Side-chain replacements in a minibinder against superoxide dismutase

The surface this binder covers on superoxide dismutase from Paenibacillus sp. 598K is a largely hydrophobic stretch of strands, bordered by loops and helices bearing aromatic and charged side chains. The binder, 94 residues long, lays three helices across it. All structures and changes in binding described here are computed predictions, and none has been measured.

Target sequence: MPPEPLAAQLTRDFGSFEAFQQQFSQAAEKVEGGGWTILVWSPRSGRLEILQAEKHQNLSQWDVIPLLPLDVWEHAYYLKHQNKRADYIQDWWKVVNWPYVNERFIEARRLRWQPY

Starting binder: DEDEDEELDKKYDEALEKYSEAFLEVLKTGDDKEYSEAIKGFFELQFETYKAEAKKEGNEDEEEFKLAKETLKSYKEMLIQEAKNFKKLVKANQ

Folding the sequences together gives this model.
């Protein structure tokens, strides 16, 4: 379970922590081939967002601050899960360092986008 | 141009192979030096692509490039810590 203030922000932006987990996991399963699914803070929108990143696509979002990556390249789950991405994702949730993600979130919120 | 796209794709494949090998090294030994270099190389390719698109569209902005460099640094920091955290917990579960 993430600590505050991250927990409240996840609830605000996704409806609940469980809804966030479901959305993030679904995004990770849908990555074609390999890549990452990333929880980011958007200073422009003032919201948490879920991004998918592939080999050389989807990095037009250089104006966000990454908080939590899920590596879904096949090398990430070969040790225990072989070809079962969904099982890897389920076990990955157990190892998330929520205090660290929350520290990144707190720092990320201090950054303001200068519109001029 | 298909030839430039094919050359760029080959560079990404090579960078991804280095990323994969270095990631596994972090899991096995905890040594993140090669992983840090591989992340840098991979994300530098993506940043150069971003700058080229901005130039092509006439949207070059020095402040946005500075922010993108900080974002790249933040990606690297995040990925290194996550790999170390994952290694720690994988060992605890073995």

Each round makes one or two replacements in the incumbent, the best design so far, and compares the variant with it. Replacements are always in the binder.

1. What does L72I do in helix 3, where the binder's Leu72 rests against the target's Trp62?

Prediction: The ranking is about the same, and the starting design remains the incumbent. Ile72 still meets Trp62, which suggests that either aliphatic shape can cover this part of the ring.

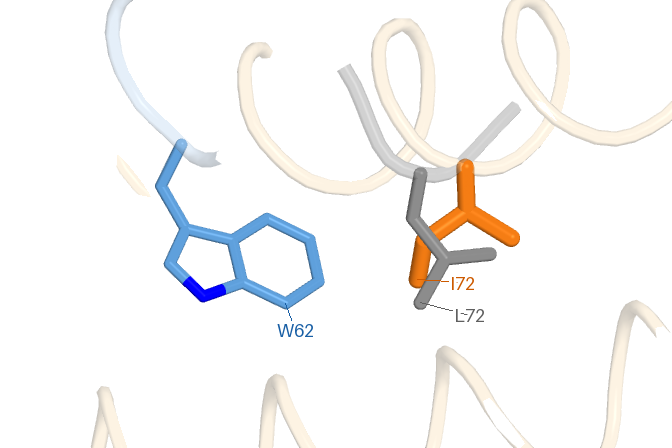
L72I beside target Trp62, with the old side chain in gray, the new one in orange and the target in blue. Only one of the repeated predictions is pictured each time, with dashes for its possible hydrogen bonds; some don't hold up in repeat predictions, and the text doesn't count them.

2. In helix 1, Asp13 forms a salt bridge with target Lys55, and Lys28 grazes target Tyr78. How does D13Q+K28F fare?

Prediction: It ranks far lower and is dropped. The variant cannot be placed on the target with confidence, so its contacts are unknown. Neutralizing the partner of Lys55 could be costly, as could a bulky ring at the rim, but the two effects cannot be separated.

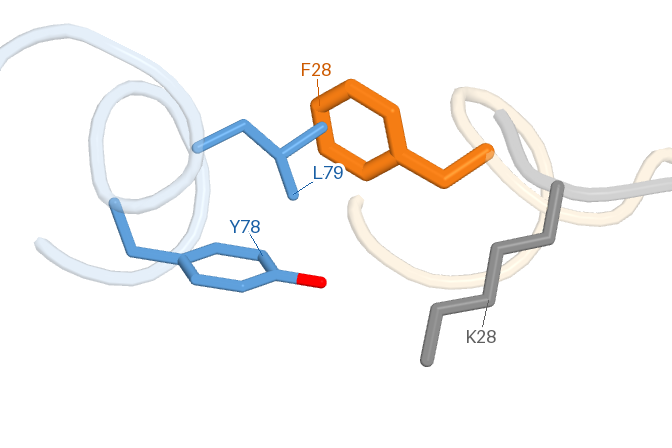
K28F near target Tyr78 and Leu79, with the variant laid onto the earlier design's pose.

3. Glu70, in the binder's helix 3, has no lasting contact with the target. What follows from reversing its charge with E70K?

Prediction: Predicted affinity rises, and the variant becomes the incumbent. Lys70 has no lasting partner either. Elsewhere, binder Tyr19 gains packing against target Asp71, and binder Gln46 trades contact with target Trp62 for a hydrogen bond to the backbone of target Gln57. An indirect electrostatic effect is possible, but the contacts offer no clear explanation.

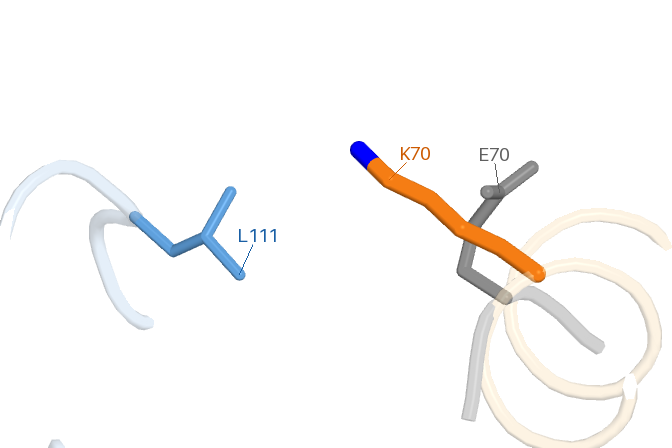
E70K, shown with target Leu111.

4. Near the end of helix 3, Lys88 touches target Val95, while Leu89 lies against target Tyr88, Asp91 and Val95. What comes of K88R+L89F?

Prediction: The pair is predicted to weaken binding greatly and is not kept. Arg88 makes no stable contact, and Phe89 retains Asp91 and Val95 but loses Tyr88. The larger side chains may fit this edge poorly, though neither can be blamed alone.

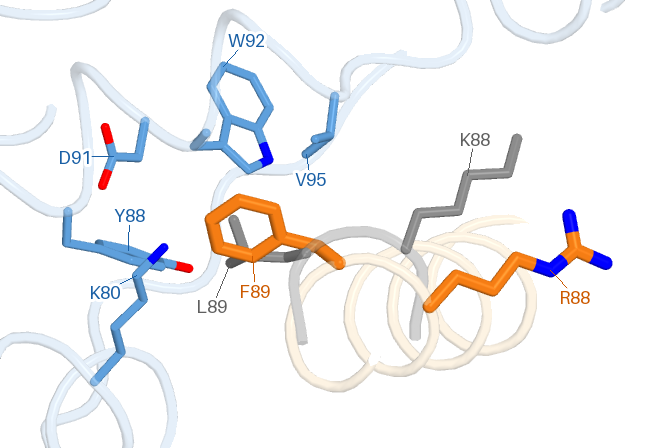
K88R+L89F among target Lys80, Tyr88, Asp91, Trp92 and Val95.

5. Asp9 in helix 1 makes a salt bridge with target Lys55 and a hydrogen bond to target His56. Does lengthening it with D9E matter?

Prediction: Predicted affinity hardly moves, so the incumbent stays. Glu9 leans on His56 but makes neither polar interaction. Those bonds probably add little, as is common where water competes for the same groups.

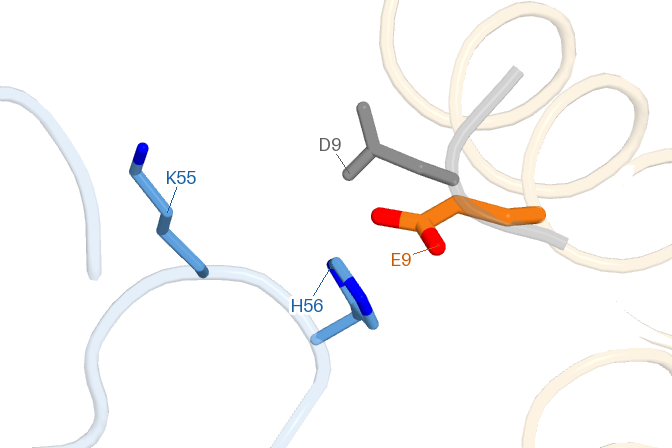
D9E next to target Lys55 and His56.

6. Tyr19 in helix 1 sits against target Trp36, Asp71 and His75, hydrogen bonding to the first two. What is the effect of Y19G?

Prediction: It is expected to hurt severely and is discarded. No reliable bound arrangement emerges. Glycine removes both the ring and the hydroxyl, and it also tends to destabilize helices. Tyrosine likely anchors the binder by satisfying aromatic and polar neighbours at once.

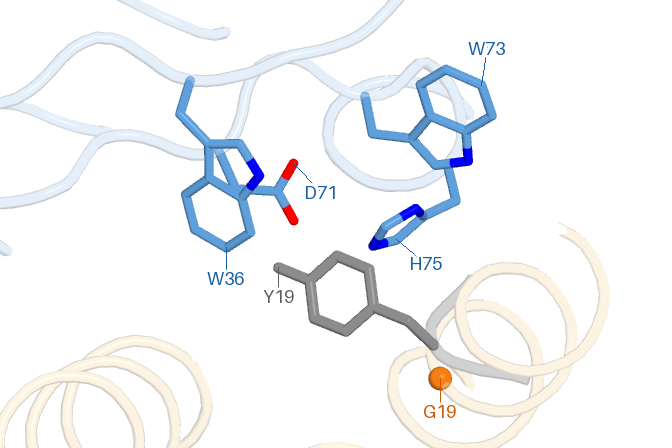
Y19G with target Trp36, Asp71, Trp73 and His75.

7. The binder's Leu79, in helix 3, contacts Trp36 and Pro69 on the target's strands. How does L79M compare?

Prediction: The two designs rank about level, and the incumbent is retained. Met79 touches the same two residues, so in this pose one hydrophobic side chain seems to serve as well as the other.

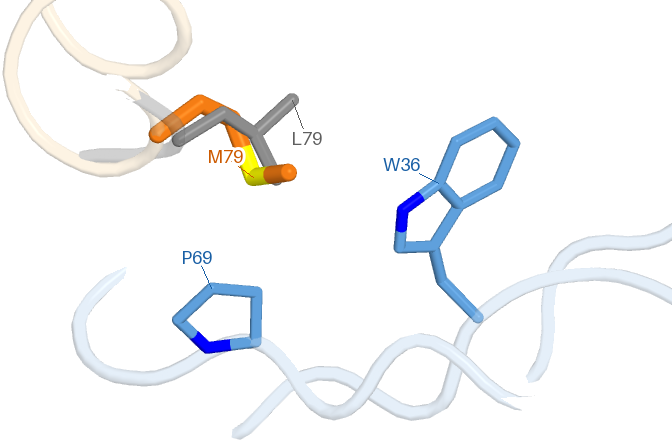
L79M beside target Trp36 and Pro69.

8. Glu64, early in helix 3, touches the target's last residue, Tyr116. What happens with E64L?

Prediction: The modelled interface deteriorates, and Glu64 stays. Leu64 lies against target Asp63 instead, while binder Glu63 takes up the contact with Tyr116. A hydrophobic side chain may be poorly suited to this polar edge.

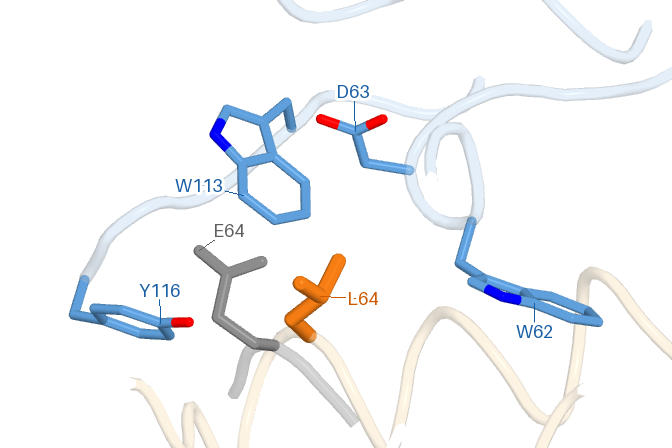
E64L with target Trp62, Asp63, Trp113 and Tyr116, the old binder laid onto the new pose.

9. Lys28 in helix 1 now touches target Leu79, and Phe43 in helix 2 touches target Leu59. What does trimming both with K28A+F43A do?

Prediction: Predicted affinity falls, and the pair is set aside. Ala28 has no persistent contact, and Ala43 only brushes target Trp62. Lost nonpolar packing is a plausible cause, with each replacement's share unknown.

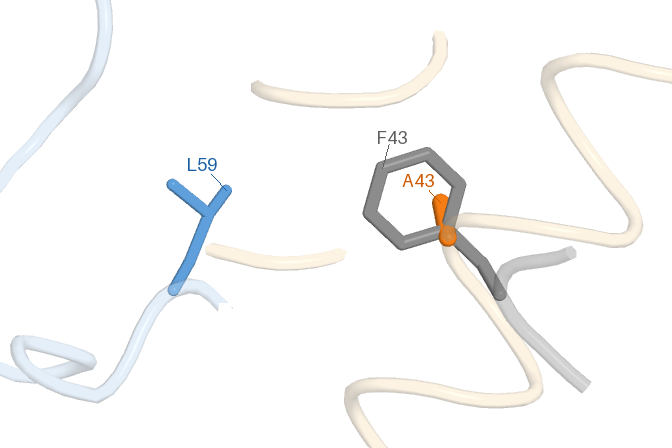
F43A near target Leu59.

10. The binder's Leu67, in helix 3, makes only glancing contact with target Tyr116. What does L67F bring?

Prediction: It is predicted to strengthen binding, and it joins E70K in the incumbent. Phe67 settles against target Pro43, Asp63, Val64 and Ile65. The binder shifts, bringing its Phe43 onto target Trp36 and letting its Gln46 hydrogen bond to target Gln61 and the backbone of Glu54. The broad ring probably fills a mostly hydrophobic patch that leucine left uncovered.

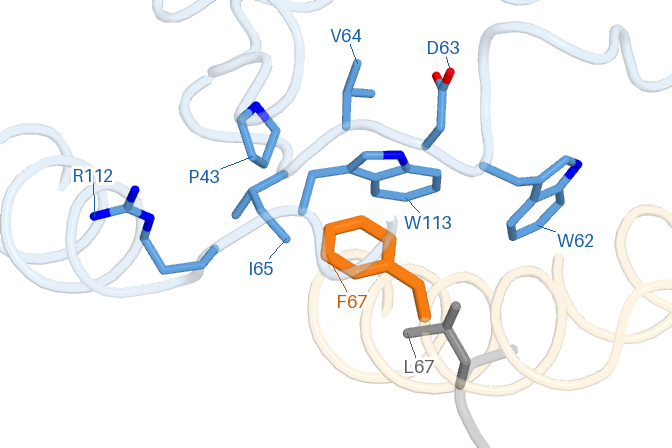
L67F among target Pro43, Trp62, Asp63, Val64, Ile65, Arg112 and Trp113.

11. In helix 3, Ala68 just reaches target Trp62, and Lys88 rests on target Val95. Where does A68P+K88V rank?

Prediction: It ranks far lower, leaving the incumbent in place. Pro68 contacts target Trp62, Pro115 and Tyr116, but Val88 has no regular partner, and binder Phe67 loses target Pro43 and Asp63. Proline lacks the backbone hydrogen that a helix needs and may distort the turn carrying Phe67. Valine, also a poor helix former, could contribute.

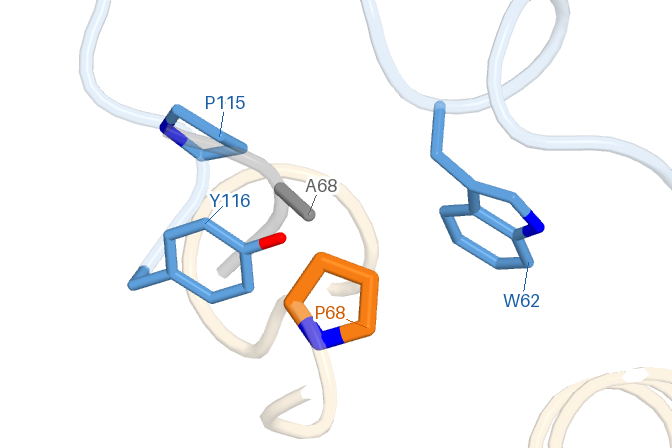
A68P with target Trp62, Pro115 and Tyr116.

12. In the current pose, the binder's Leu79 has no stable target contact, and its helix 3 neighbour Gln81 lies against target Tyr100. What is the result of L79M+Q81N?

Prediction: The modelled interface improves, and both replacements are carried forward. Met79 reaches target Trp36 and Pro69, Asn81 keeps Tyr100, and binder Phe67 adds target Leu111. Flexible methionine may recover packing that leucine lost when the binder shifted. However, L79M alone made little difference in round 7, in the earlier pose, so the gain cannot be assigned to either replacement.

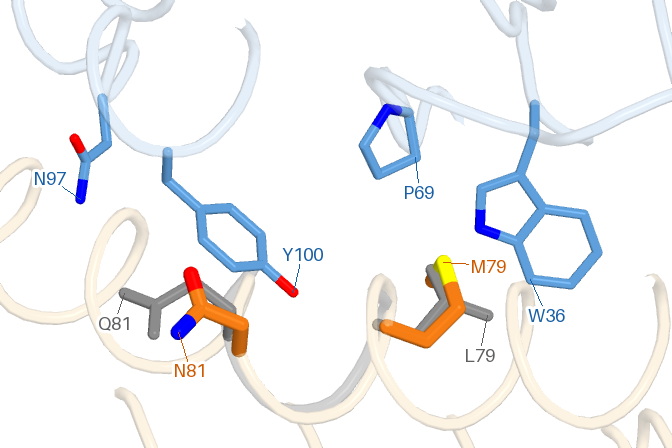
L79M+Q81N with target Trp36, Pro69, Asn97 and Tyr100.

13. Phe47 in helix 2 presses on target Trp62. How does the design respond to F47I?

Prediction: The replacement is expected to hurt and is not adopted. Ile47 makes no sustained contact, and binder Phe67 slips off target Pro43. Hydrophobicity alone appears insufficient here, since the shorter, branched side chain probably cannot reach the tryptophan.

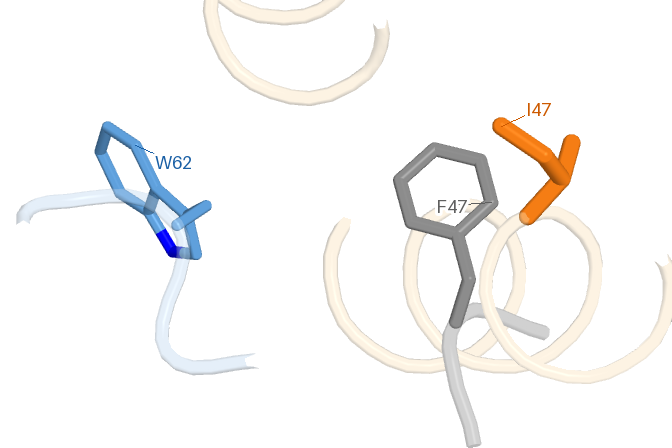
F47I beside target Trp62.

14. The binder's Tyr19 contacts target Trp36 and His75 and hydrogen bonds to target Asp71, while Asn85 in helix 3 touches target Val95. What about Y19V+N85E?

Prediction: Predicted affinity falls steeply, and the incumbent stands. Val19 scarcely reaches Trp36 and Asp71, and binder Ser20 loses its hydrogen bond to His75, although Glu85 forms one to target Asn97. Given round 6, losing the tyrosine is the likelier cause, but a cost from Glu85 is not excluded.

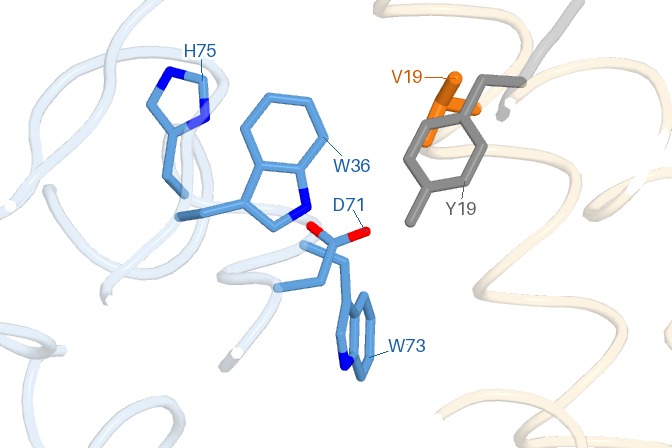
Y19V with target Trp36, Asp71, Trp73 and His75.

15. Phe23 in helix 1 covers target His75 and Ala76, and Leu89 in helix 3 meets target Tyr88, Asp91 and Val95. What does F23M+L89K change?

Prediction: It is predicted to weaken binding by a wide margin and is rejected. Met23 keeps His75 but loses Ala76, while Lys89 only skims target His81, Tyr88 and Asp91. The missing ring, a long charged side chain in a partly hydrophobic site, or both could be responsible.

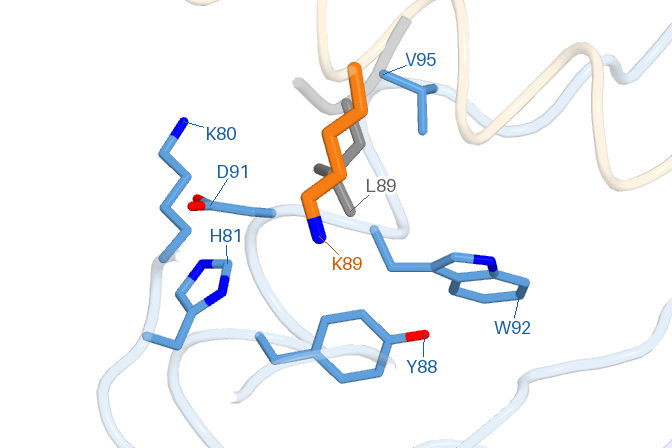
L89K among target Lys80, His81, Tyr88, Asp91, Trp92 and Val95.

16. The binder's Glu64 now rests on target Trp113, and its Leu89 still meets target Tyr88, Asp91 and Val95. How does E64K+L89V turn out?

Prediction: The ranking is essentially unchanged, and the incumbent is kept. Lys64 preserves the Trp113 contact, whereas Val89 no longer holds any. Unless the two effects cancel, position 64 accepts either charge and the contacts of Leu89 are dispensable. The setbacks in rounds 4 and 15 would then reflect the side chains introduced at 89 or the accompanying replacements.

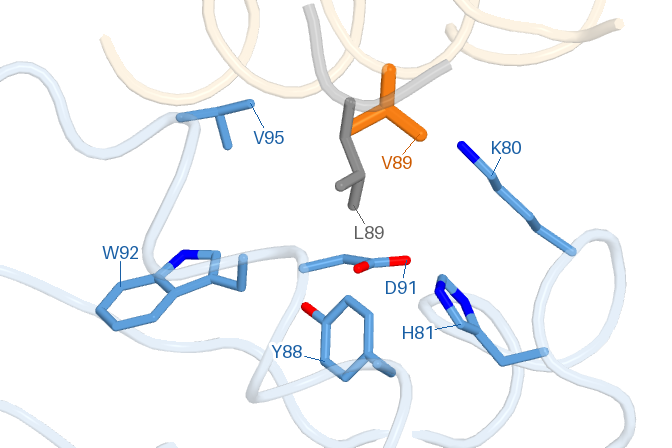
L89V among target Lys80, His81, Tyr88, Asp91, Trp92 and Val95.

The best design overall is the incumbent from round 12. It carries L67F+E70K+L79M+Q81N, ranks far higher than the start and has a confidently predicted interface.

Final binder: DEDEDEELDKKYDEALEKYSEAFLEVLKTGDDKEYSEAIKGFFELQFETYKAEAKKEGNEDEEEFKFAKKTLKSYKEMMINEAKNFKKLVKANQ

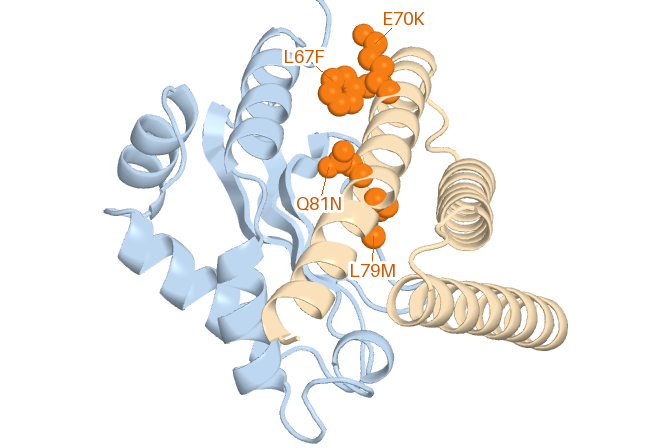
The whole final complex, with the target in pale blue, the binder in pale orange and the side chains that differ from the start as orange spheres.

What does this target want from a binder? The predictions favor aromatic side chains at three binder positions, each tested alone: tyrosine at 19 to lie against target Trp36 and His75 and hydrogen bond to Asp71, phenylalanine at 47 to reach target Trp62, and phenylalanine at 67 to cover the patch around target Pro43, Val64 and Ile65. Between these, binder Tyr75, Met78 and Met79 cover the target's hydrophobic strands in the model, though the first two were never varied.

The predictions also favor binder Lys70, for unclear reasons, Met79 together with Asn81, and a long polar side chain over leucine at 64. Keeping binder Asp13, Phe23, Lys28, Phe43 and Lys88 looks prudent, on the weaker evidence of paired replacements, while positions 9 and 72 tolerate conservative changes. The predictions argue against shrinking the aromatic anchors and, less certainly, against proline within helix 3 or a bulky or charged side chain at 89.